# Side-chain changes in a minibinder against a leucine-rich repeat protein

A tryptophan stands out on the target, a leucine-rich repeat domain-containing protein: loops, strands and the helix of the 76-residue starting minibinder all gather around it. Every structure and outcome here is a computational prediction, and none comes from an assay.

Target sequence: MLAACSNDDKDEAPPVPDGMVMTTAAPVGEEIQFLFAKDDEPLVKGATEVRREWEHMSLRTYRVVTQTITITGRVTHLECYGIKLTRLDVRGNKHLKTLRCGYNLLTSLNVNGCVQLEYLDCSANQLTLLNASACTRLKAVTCFKNRLTYESVKLPKVGNGTLMFKNTKEGDTQKLTPTQVTELKKKGWKVEQWRWNNEDYPGE

Starting binder: MKKYGEVIAELEIKLPNGSKISVRIYRDEENPNGYYVVAYLRFPFGGGALAKYAKSLEEAIEKLAEMIKKLLEFVA

A model of the two together, with the target as the first chain:
Amino acid sequence: MLAACSNDDKDEAPPVPDGMVMTTAAPVGEEIQFLFAKDDEPLVKGATEVRREWEHMSLRTYRVVTQTITITGRVTHLECYGIKLTRLDVRGNKHLKTLRCGYNLLTSLNVNGCVQLEYLDCSANQLTLLNASACTRLKAVTCFKNRLTYESVKLPKVGNGTLMFKNTKEGDTQKLTPTQVTELKKKGWKVEQWRWNNEDYPGE
Amino acid sequence: MKKYGEVIAELEIKLPNGSKISVRIYRDEENPNGYYVVAYLRFPFGGGALAKYAKSLEEAIEKLAEMIKKLLEFVA
């Protein structure tokens, strides 16, 4: 069966129907990890599964076969931490509730197709744009250590959300003005800072 | 498809800011000299995991130390 997408549509390449696609700079043969929910049913193409941990969450190790990797099937939780991702498109997955894609090489991220998304960690990338404006079920967004501004982070109005926009460690130059923090609070976002310890943040 | 085998070691490192690194070492049931080392980092609303294979317990301990250093670099 062919998984067809309409290309008439929009911003960038259309989302993979019922799926997610990524590009990694990890060389062919390198082992990488994904973490899924225990009852998720991922089907991964472009990498071969070589090991898995089976408990409440399913950590799976894959050997890279091609640098474009697709994940289809029912996936509600995806962690793809530190696997040198240069591109990630999860918009085709209507079931995704948690995405943790920190410590990668992403320059933009659009999660608007993920209408069930509750938790997003995209920290420590190179993002100049984060678009989650349709994800009204979001409870937390962690996006520190990127190149984001107030204008380039598109967040929906929510009932009670937490936004971790900056880390006070060296190298995190992201900033919000007091007025911008107030505007985010009006949209339901409590703005918090990530801290390593008291030495890195001498007062709160 | 291989599964992680018997857990032979677990530890948890609690960091000053409330985050933690959890580690498990599993025996490879198909290779008695083999071990899987899994390290998880959790911090408020985020985190990640790393896994490595080792061909001896000594190598597993060395890889554990390297993995912990890598996770600390992320949060430092």

That tryptophan is target Trp194, neighbor to Trp196. Elsewhere, the binder's helix rests on target Tyr81 and Tyr103, while its strands face acidic target residues including Glu53, Glu79 and Asp121.

## p.Tyr26Trp and p.Gly48Glu

Binder Tyr26 lies against target Glu53 and hydrogen-bonds to it, while binder Gly48 grazes target Glu79 and Tyr81. With tryptophan and glutamate in their places, the variant ranks far lower than the start. It has no reliable pose. A crowded indole or repulsion from Glu79 could be responsible, but the changes cannot be separated.

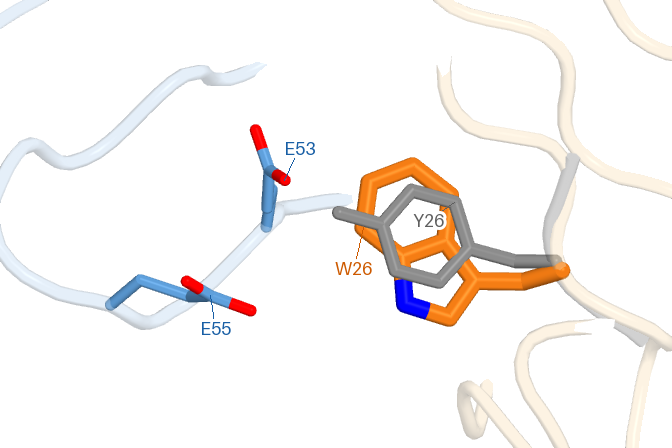
The p.Tyr26Trp change, laid onto the earlier pose near target Glu53 and Glu55, with the old side chain gray, the new one orange and target residues blue. Throughout, dashed lines are the polar contacts of just the one model drawn; some don't hold up in repeat predictions, and the text doesn't count them.

## p.Arg42Gln

Binder strand residue Arg42 forms a salt bridge with target Glu79, close to the like-charged target Arg100. Predicted affinity falls with glutamine. Gln42 finds no lasting partner, and binder Phe43 leaves target Phe144. The salt bridge seems to outweigh any nearby repulsion.

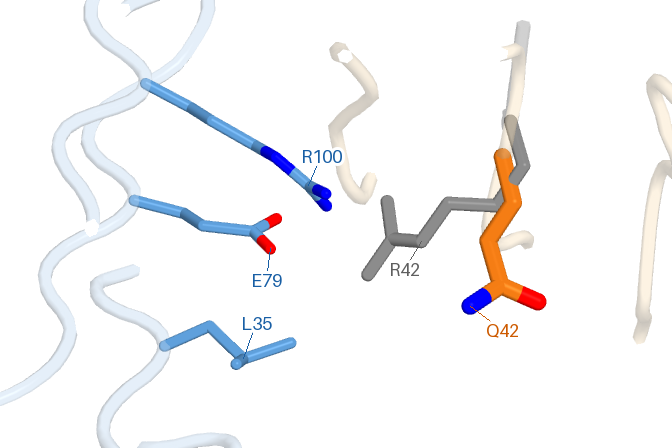
The p.Arg42Gln change near target Leu35, Glu79 and Arg100.

## p.Arg24Thr and p.Phe45Ile

Binder Arg24 pairs with target Glu53 and Glu55. In a binder loop, Phe45 nestles against target Tyr119, Ala140 and Thr162, its backbone bonding to Thr142. The threonine and isoleucine variant ranks worse and cannot be placed with confidence. Losing the charge, the aromatic ring or both may be the cause.

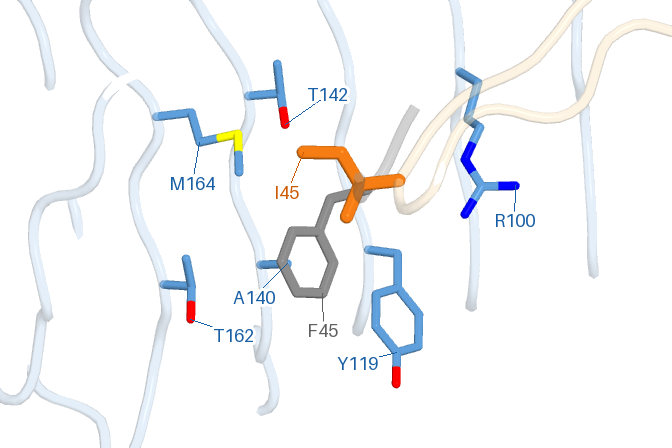
The p.Phe45Ile change among target Tyr119, Ala140, Thr142 and Thr162.

## p.Lys70His

Lys70, on the binder's helix, has no consistent contact with the target. Histidine here makes a far better predicted binder, which replaces the start as the running best. His70 hydrogen-bonds to target Tyr81 and leans on Tyr103, and binder Tyr4 gains a hydrogen bond to target Thr61. A compact polar ring probably suits these tyrosines better than a flexible lysine does.

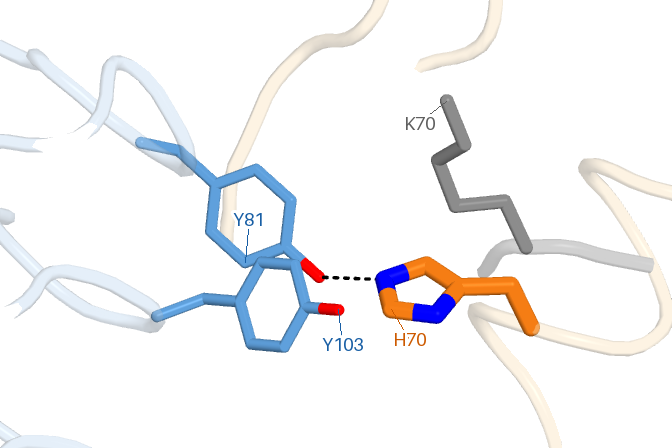
The p.Lys70His change beside target Tyr81 and Tyr103.

## p.Tyr40Trp

In the running best, strand residue Tyr40 touches target Leu35 and Leu59 and hydrogen-bonds to Glu53. Tryptophan is predicted to be deleterious. It only skims the leucines, and binder Val75 loses target Trp194, suggesting that the larger ring fits awkwardly.

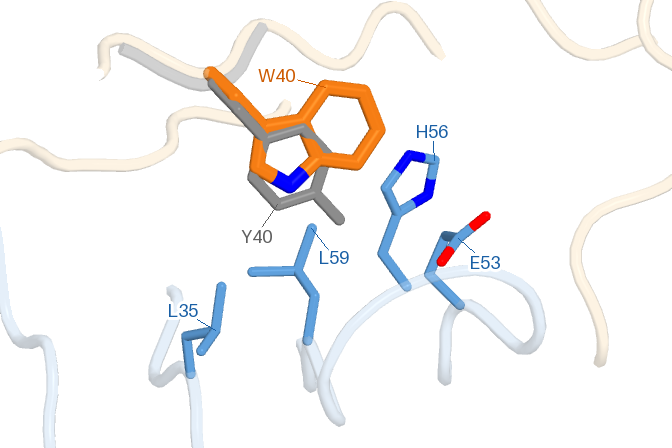
The p.Tyr40Trp change near target Leu35, Glu53 and Leu59.

## p.Gly47Ser

Gly47, in a binder strand, hydrogen-bonds through its backbone to target Asp121. The serine variant ranks lower. Yet it keeps that bond and adds one to target Glu79, while binder Arg24, Tyr40 and Ala76 reach target His56, Met57 and Lys169, respectively. These contacts do not explain the decline; the position may need glycine's small size or backbone freedom.

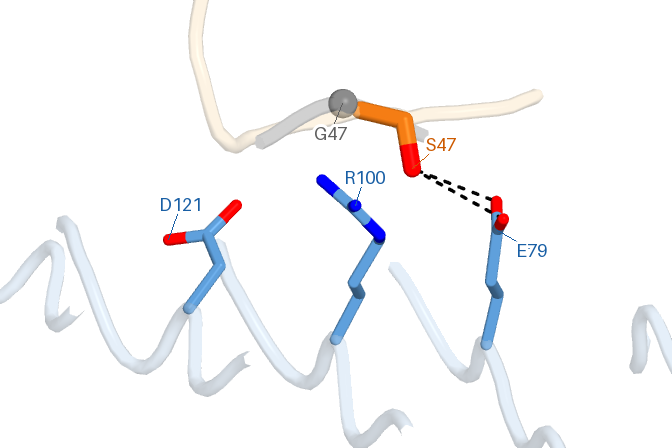
The p.Gly47Ser change beside target Glu79, Arg100 and Asp121.

## p.Gly47Arg

Arginine now replaces the same binder glycine opposite target Asp121. Predicted affinity falls sharply, and no dependable pose emerges. Together with serine, this suggests little room for a side chain, even one that complements the nearby acids.

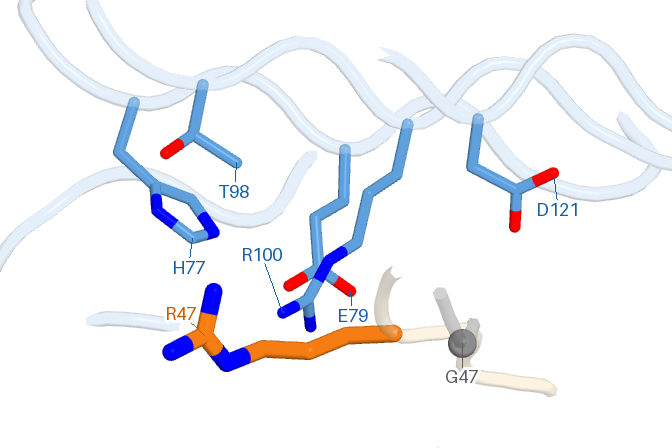
The p.Gly47Arg change, laid onto the earlier pose near target Glu79, Arg100 and Asp121.

## p.Tyr36Ile

Binder strand residue Tyr36 rests against target Arg51 and hydrogen-bonds to it. Isoleucine is predicted to be neutral and is not kept. It retains the packing without the bond, and binder Tyr4 loses its bond to target Thr61. Nonpolar contact appears sufficient here.

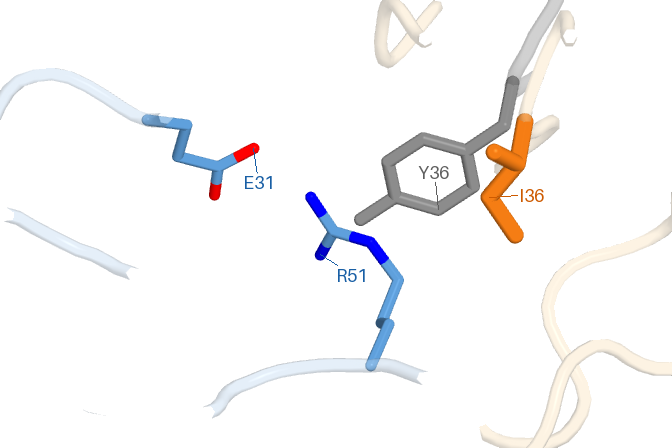
The p.Tyr36Ile change near target Glu31 and Arg51.

## p.Arg24Lys and p.Leu71Phe

Binder Arg24 forms salt bridges with target Glu53 and Glu55, and Leu71 on the binder's helix meets target Tyr81. With lysine and phenylalanine, the variant ranks higher and becomes the running best. Lys24 keeps both bridges and adds a hydrogen bond to target His56, while Phe71 stays against Tyr81. The new bond or ring-to-ring packing could help, but neither change is tested alone.

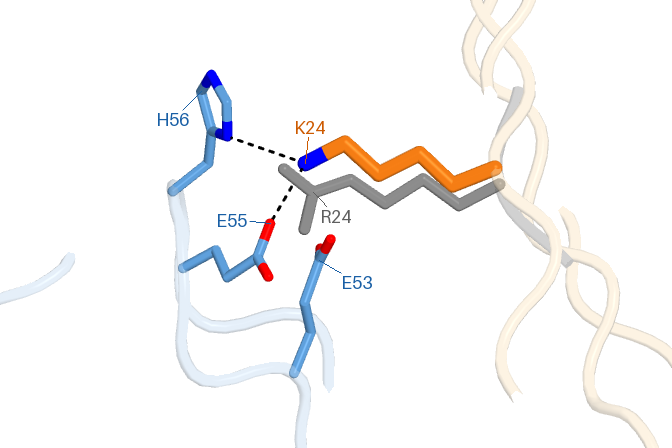
The p.Arg24Lys change beside target Glu53, Glu55 and His56.

## p.Tyr40Leu

Leucine replaces binder Tyr40, which contacts target Leu35, Leu59 and Glu53. The variant ranks about level, so tyrosine stays. Leu40 only brushes Leu35; binder Met1 gains target Arg51, and binder Lys24 loses its bridge to target Glu55. Since leucine also gives up the Glu53 hydrogen bond, tryptophan's earlier penalty more likely reflects bulk.

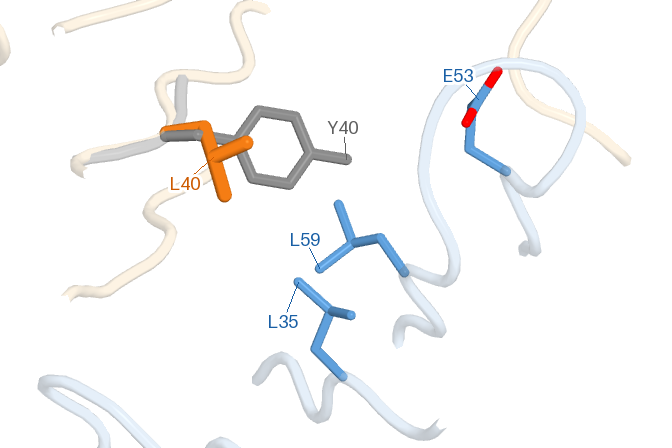
The p.Tyr40Leu change near target Leu35, Glu53 and Leu59.

## p.Phe74His

On the binder's helix, Phe74 sits against target Tyr81, Tyr103 and Ala124, with a backbone bond to Lys145. Histidine leaves predicted affinity essentially unchanged and is not adopted. It trades Tyr103 for packing and a hydrogen bond with target Ser123, while binder Tyr26 and Phe43 lose target Glu53 and Thr142, respectively. The gains and losses may cancel.

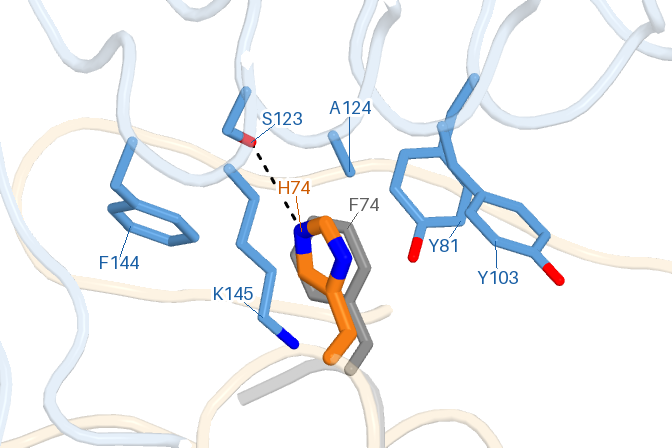
The p.Phe74His change among target Tyr81, Tyr103, Ser123 and Ala124.

## p.Arg42Pro and p.Pro44Leu

Binder Arg42 pairs with target Glu79, and binder loop residue Pro44 lightly touches target Thr142, Met164 and Trp194. Substituting proline and leucine gives a far poorer predicted binder, with no trustworthy pose. Beyond removing the salt bridge, moving proline from loop to strand may distort the backbone, although each change's share is unknown.

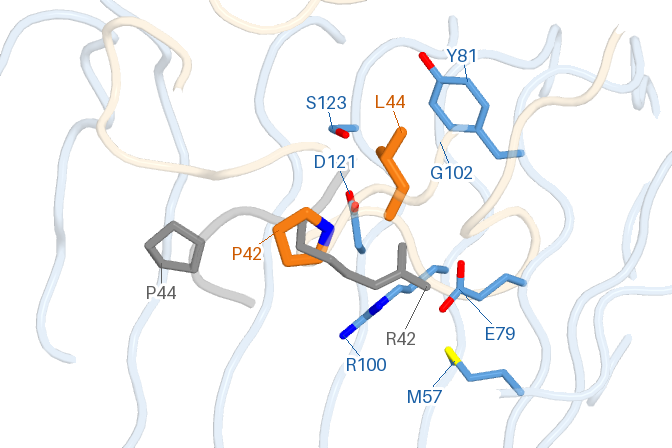
The p.Arg42Pro and p.Pro44Leu changes, laid onto the earlier pose near target Glu79, Tyr81 and Arg100.

## p.Val7Ala

Val7, in a binder loop, just reaches target Glu55. The alanine variant ranks about the same and is set aside. Ala7 makes no persistent contact, while binder Tyr40 settles against target Glu53. Position 7 looks peripheral.

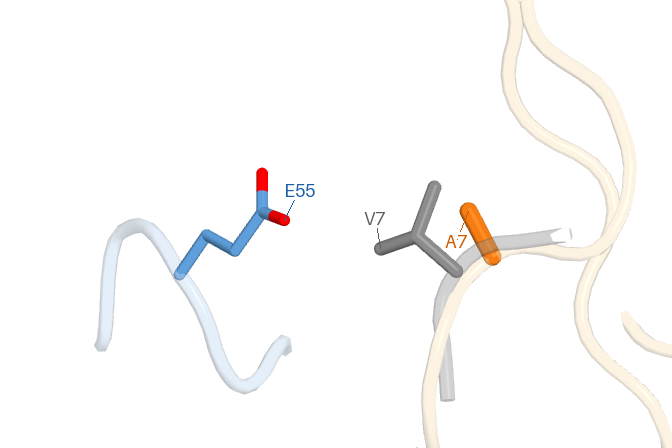
The p.Val7Ala change near target Glu55.

## p.Tyr26Lys

Lysine replaces binder Tyr26, a packing and hydrogen-bond partner of target Glu53. The change is predicted to be neutral and is not carried forward. Lys26 forms a salt bridge with Glu53, but binder Tyr40 loses its Glu53 bond and its contact with target Leu59, and binder Phe43 leaves target Thr142. The new charge pair may merely offset these losses.

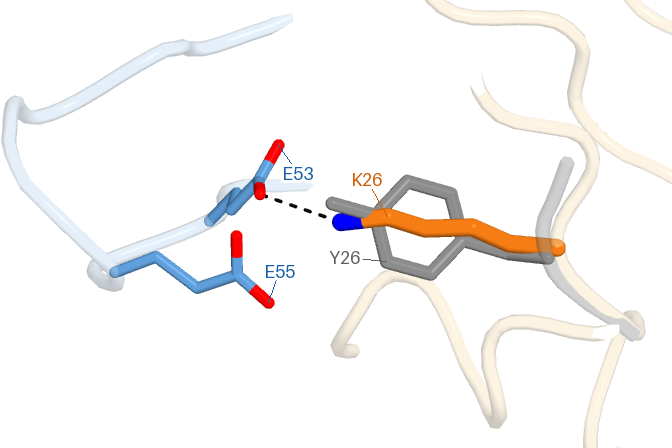
The p.Tyr26Lys change beside target Glu53 and Glu55.

## p.Gly46Trp

Binder strand residue Gly46 makes only glancing contact with target Arg100 and Asp121. With tryptophan, the variant ranks far worse. The indole spreads over target Asp121, Thr142, Phe144, Met164 and Trp194, and binder Pro44 gains a backbone bond to Arg100. However, binder Phe43 loses Thr142 and Phe144, and binder Asn17 loses target Trp196. The new ring probably displaces packing that fitted better.

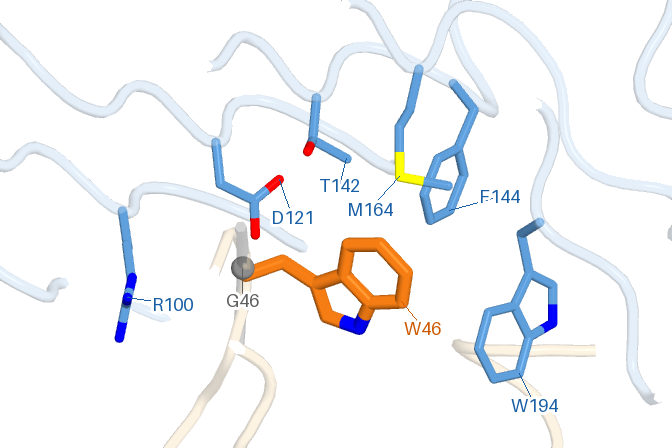
The p.Gly46Trp change among target Asp121, Thr142, Phe144, Met164 and Trp194.

## p.Val75Leu

Val75, at the end of the binder's helix, touches target Trp194. Predicted affinity rises with leucine, making this the running best. Leu75 lies against target Trp194 and Trp196, with backbone bonds to Asn167 and Trp194. Binder Ala76 adds a backbone bond to target Lys145, though binder Asn17 leaves Trp196. The longer side chain likely seats the helix end more snugly.

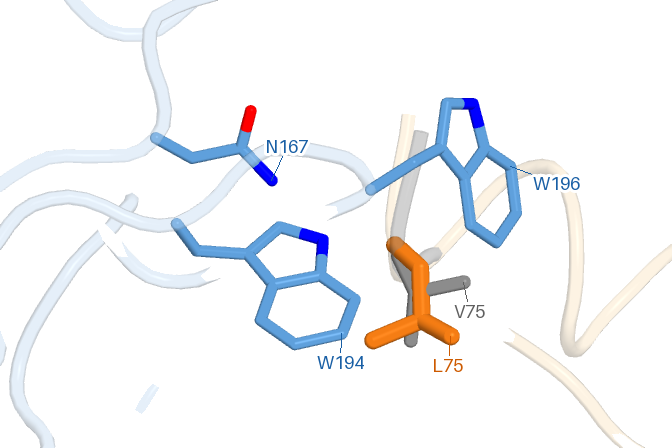
The p.Val75Leu change beside target Asn167, Trp194 and Trp196.

## p.Lys2Arg and p.Phe71Ile

Binder Lys2 bonds backbone to backbone with target Val50 and Arg52, and binder Phe71 rests on target Tyr81. The arginine and isoleucine variant ranks far lower. Arg2 loses those bonds and approaches the positive target Arg51, while Ile71 scarcely reaches Tyr81. Binder His70 also loses its Tyr81 bond, Lys24 its bridge to target Glu55, and Phe43 its contact with target Thr142. Charge repulsion, a poorly fitting β-branched residue in the helix, or both could account for the drop.

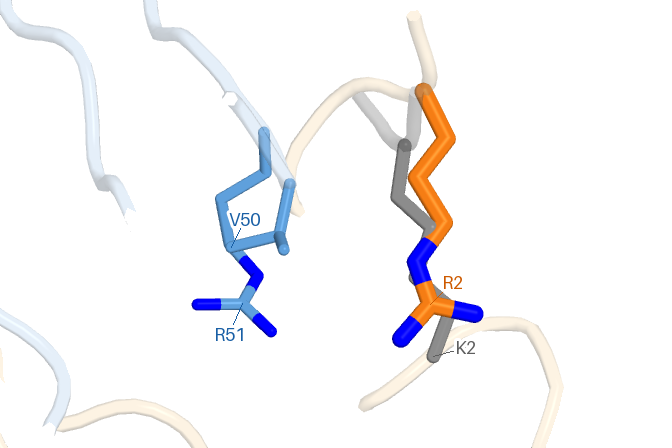
The p.Lys2Arg change near target Val50 and Arg51.

## What the predictions favor

The overall best design carries p.Arg24Lys, p.Lys70His, p.Leu71Phe and p.Val75Leu. It ranks far higher than the start, and its interface is predicted with confidence.

Final binder: MKKYGEVIAELEIKLPNGSKISVKIYRDEENPNGYYVVAYLRFPFGGGALAKYAKSLEEAIEKLAEMIKHFLEFLA

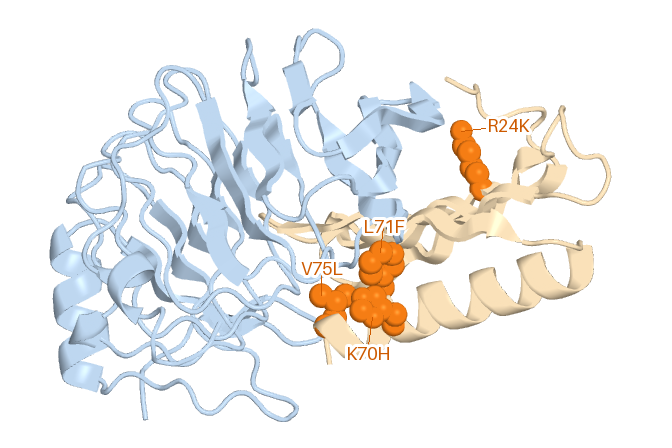
The whole final complex, with the target pale blue, the binder pale orange and side chains that differ from the start as orange spheres.

The predictions favor a helix fitted to the target's aromatic residues: histidine at binder position 70 against target Tyr81 and Tyr103, and leucine at 75 against target Trp194 and Trp196. Binder position 74 accepts phenylalanine or histidine. Binder Phe71 and Lys24, the latter facing target Glu55, are supported only as a pair.

In the binder's sheet and adjoining loop, the models prefer arginine at 42 opposite target Glu79, and glycine at 46 and 47. The best design also keeps the aromatic packing of its Phe43 and Phe45 and the backbone pairing of its Lys2, though no variant isolates these. Binder positions 7, 26, 36 and 40 tolerate alanine, lysine, isoleucine and leucine, respectively.

The predictions argue against tryptophan at 40, added side chains at 46 or 47, and loss of the charge at 42. Extra contacts alone do not ensure higher predicted affinity, particularly when they displace existing packing.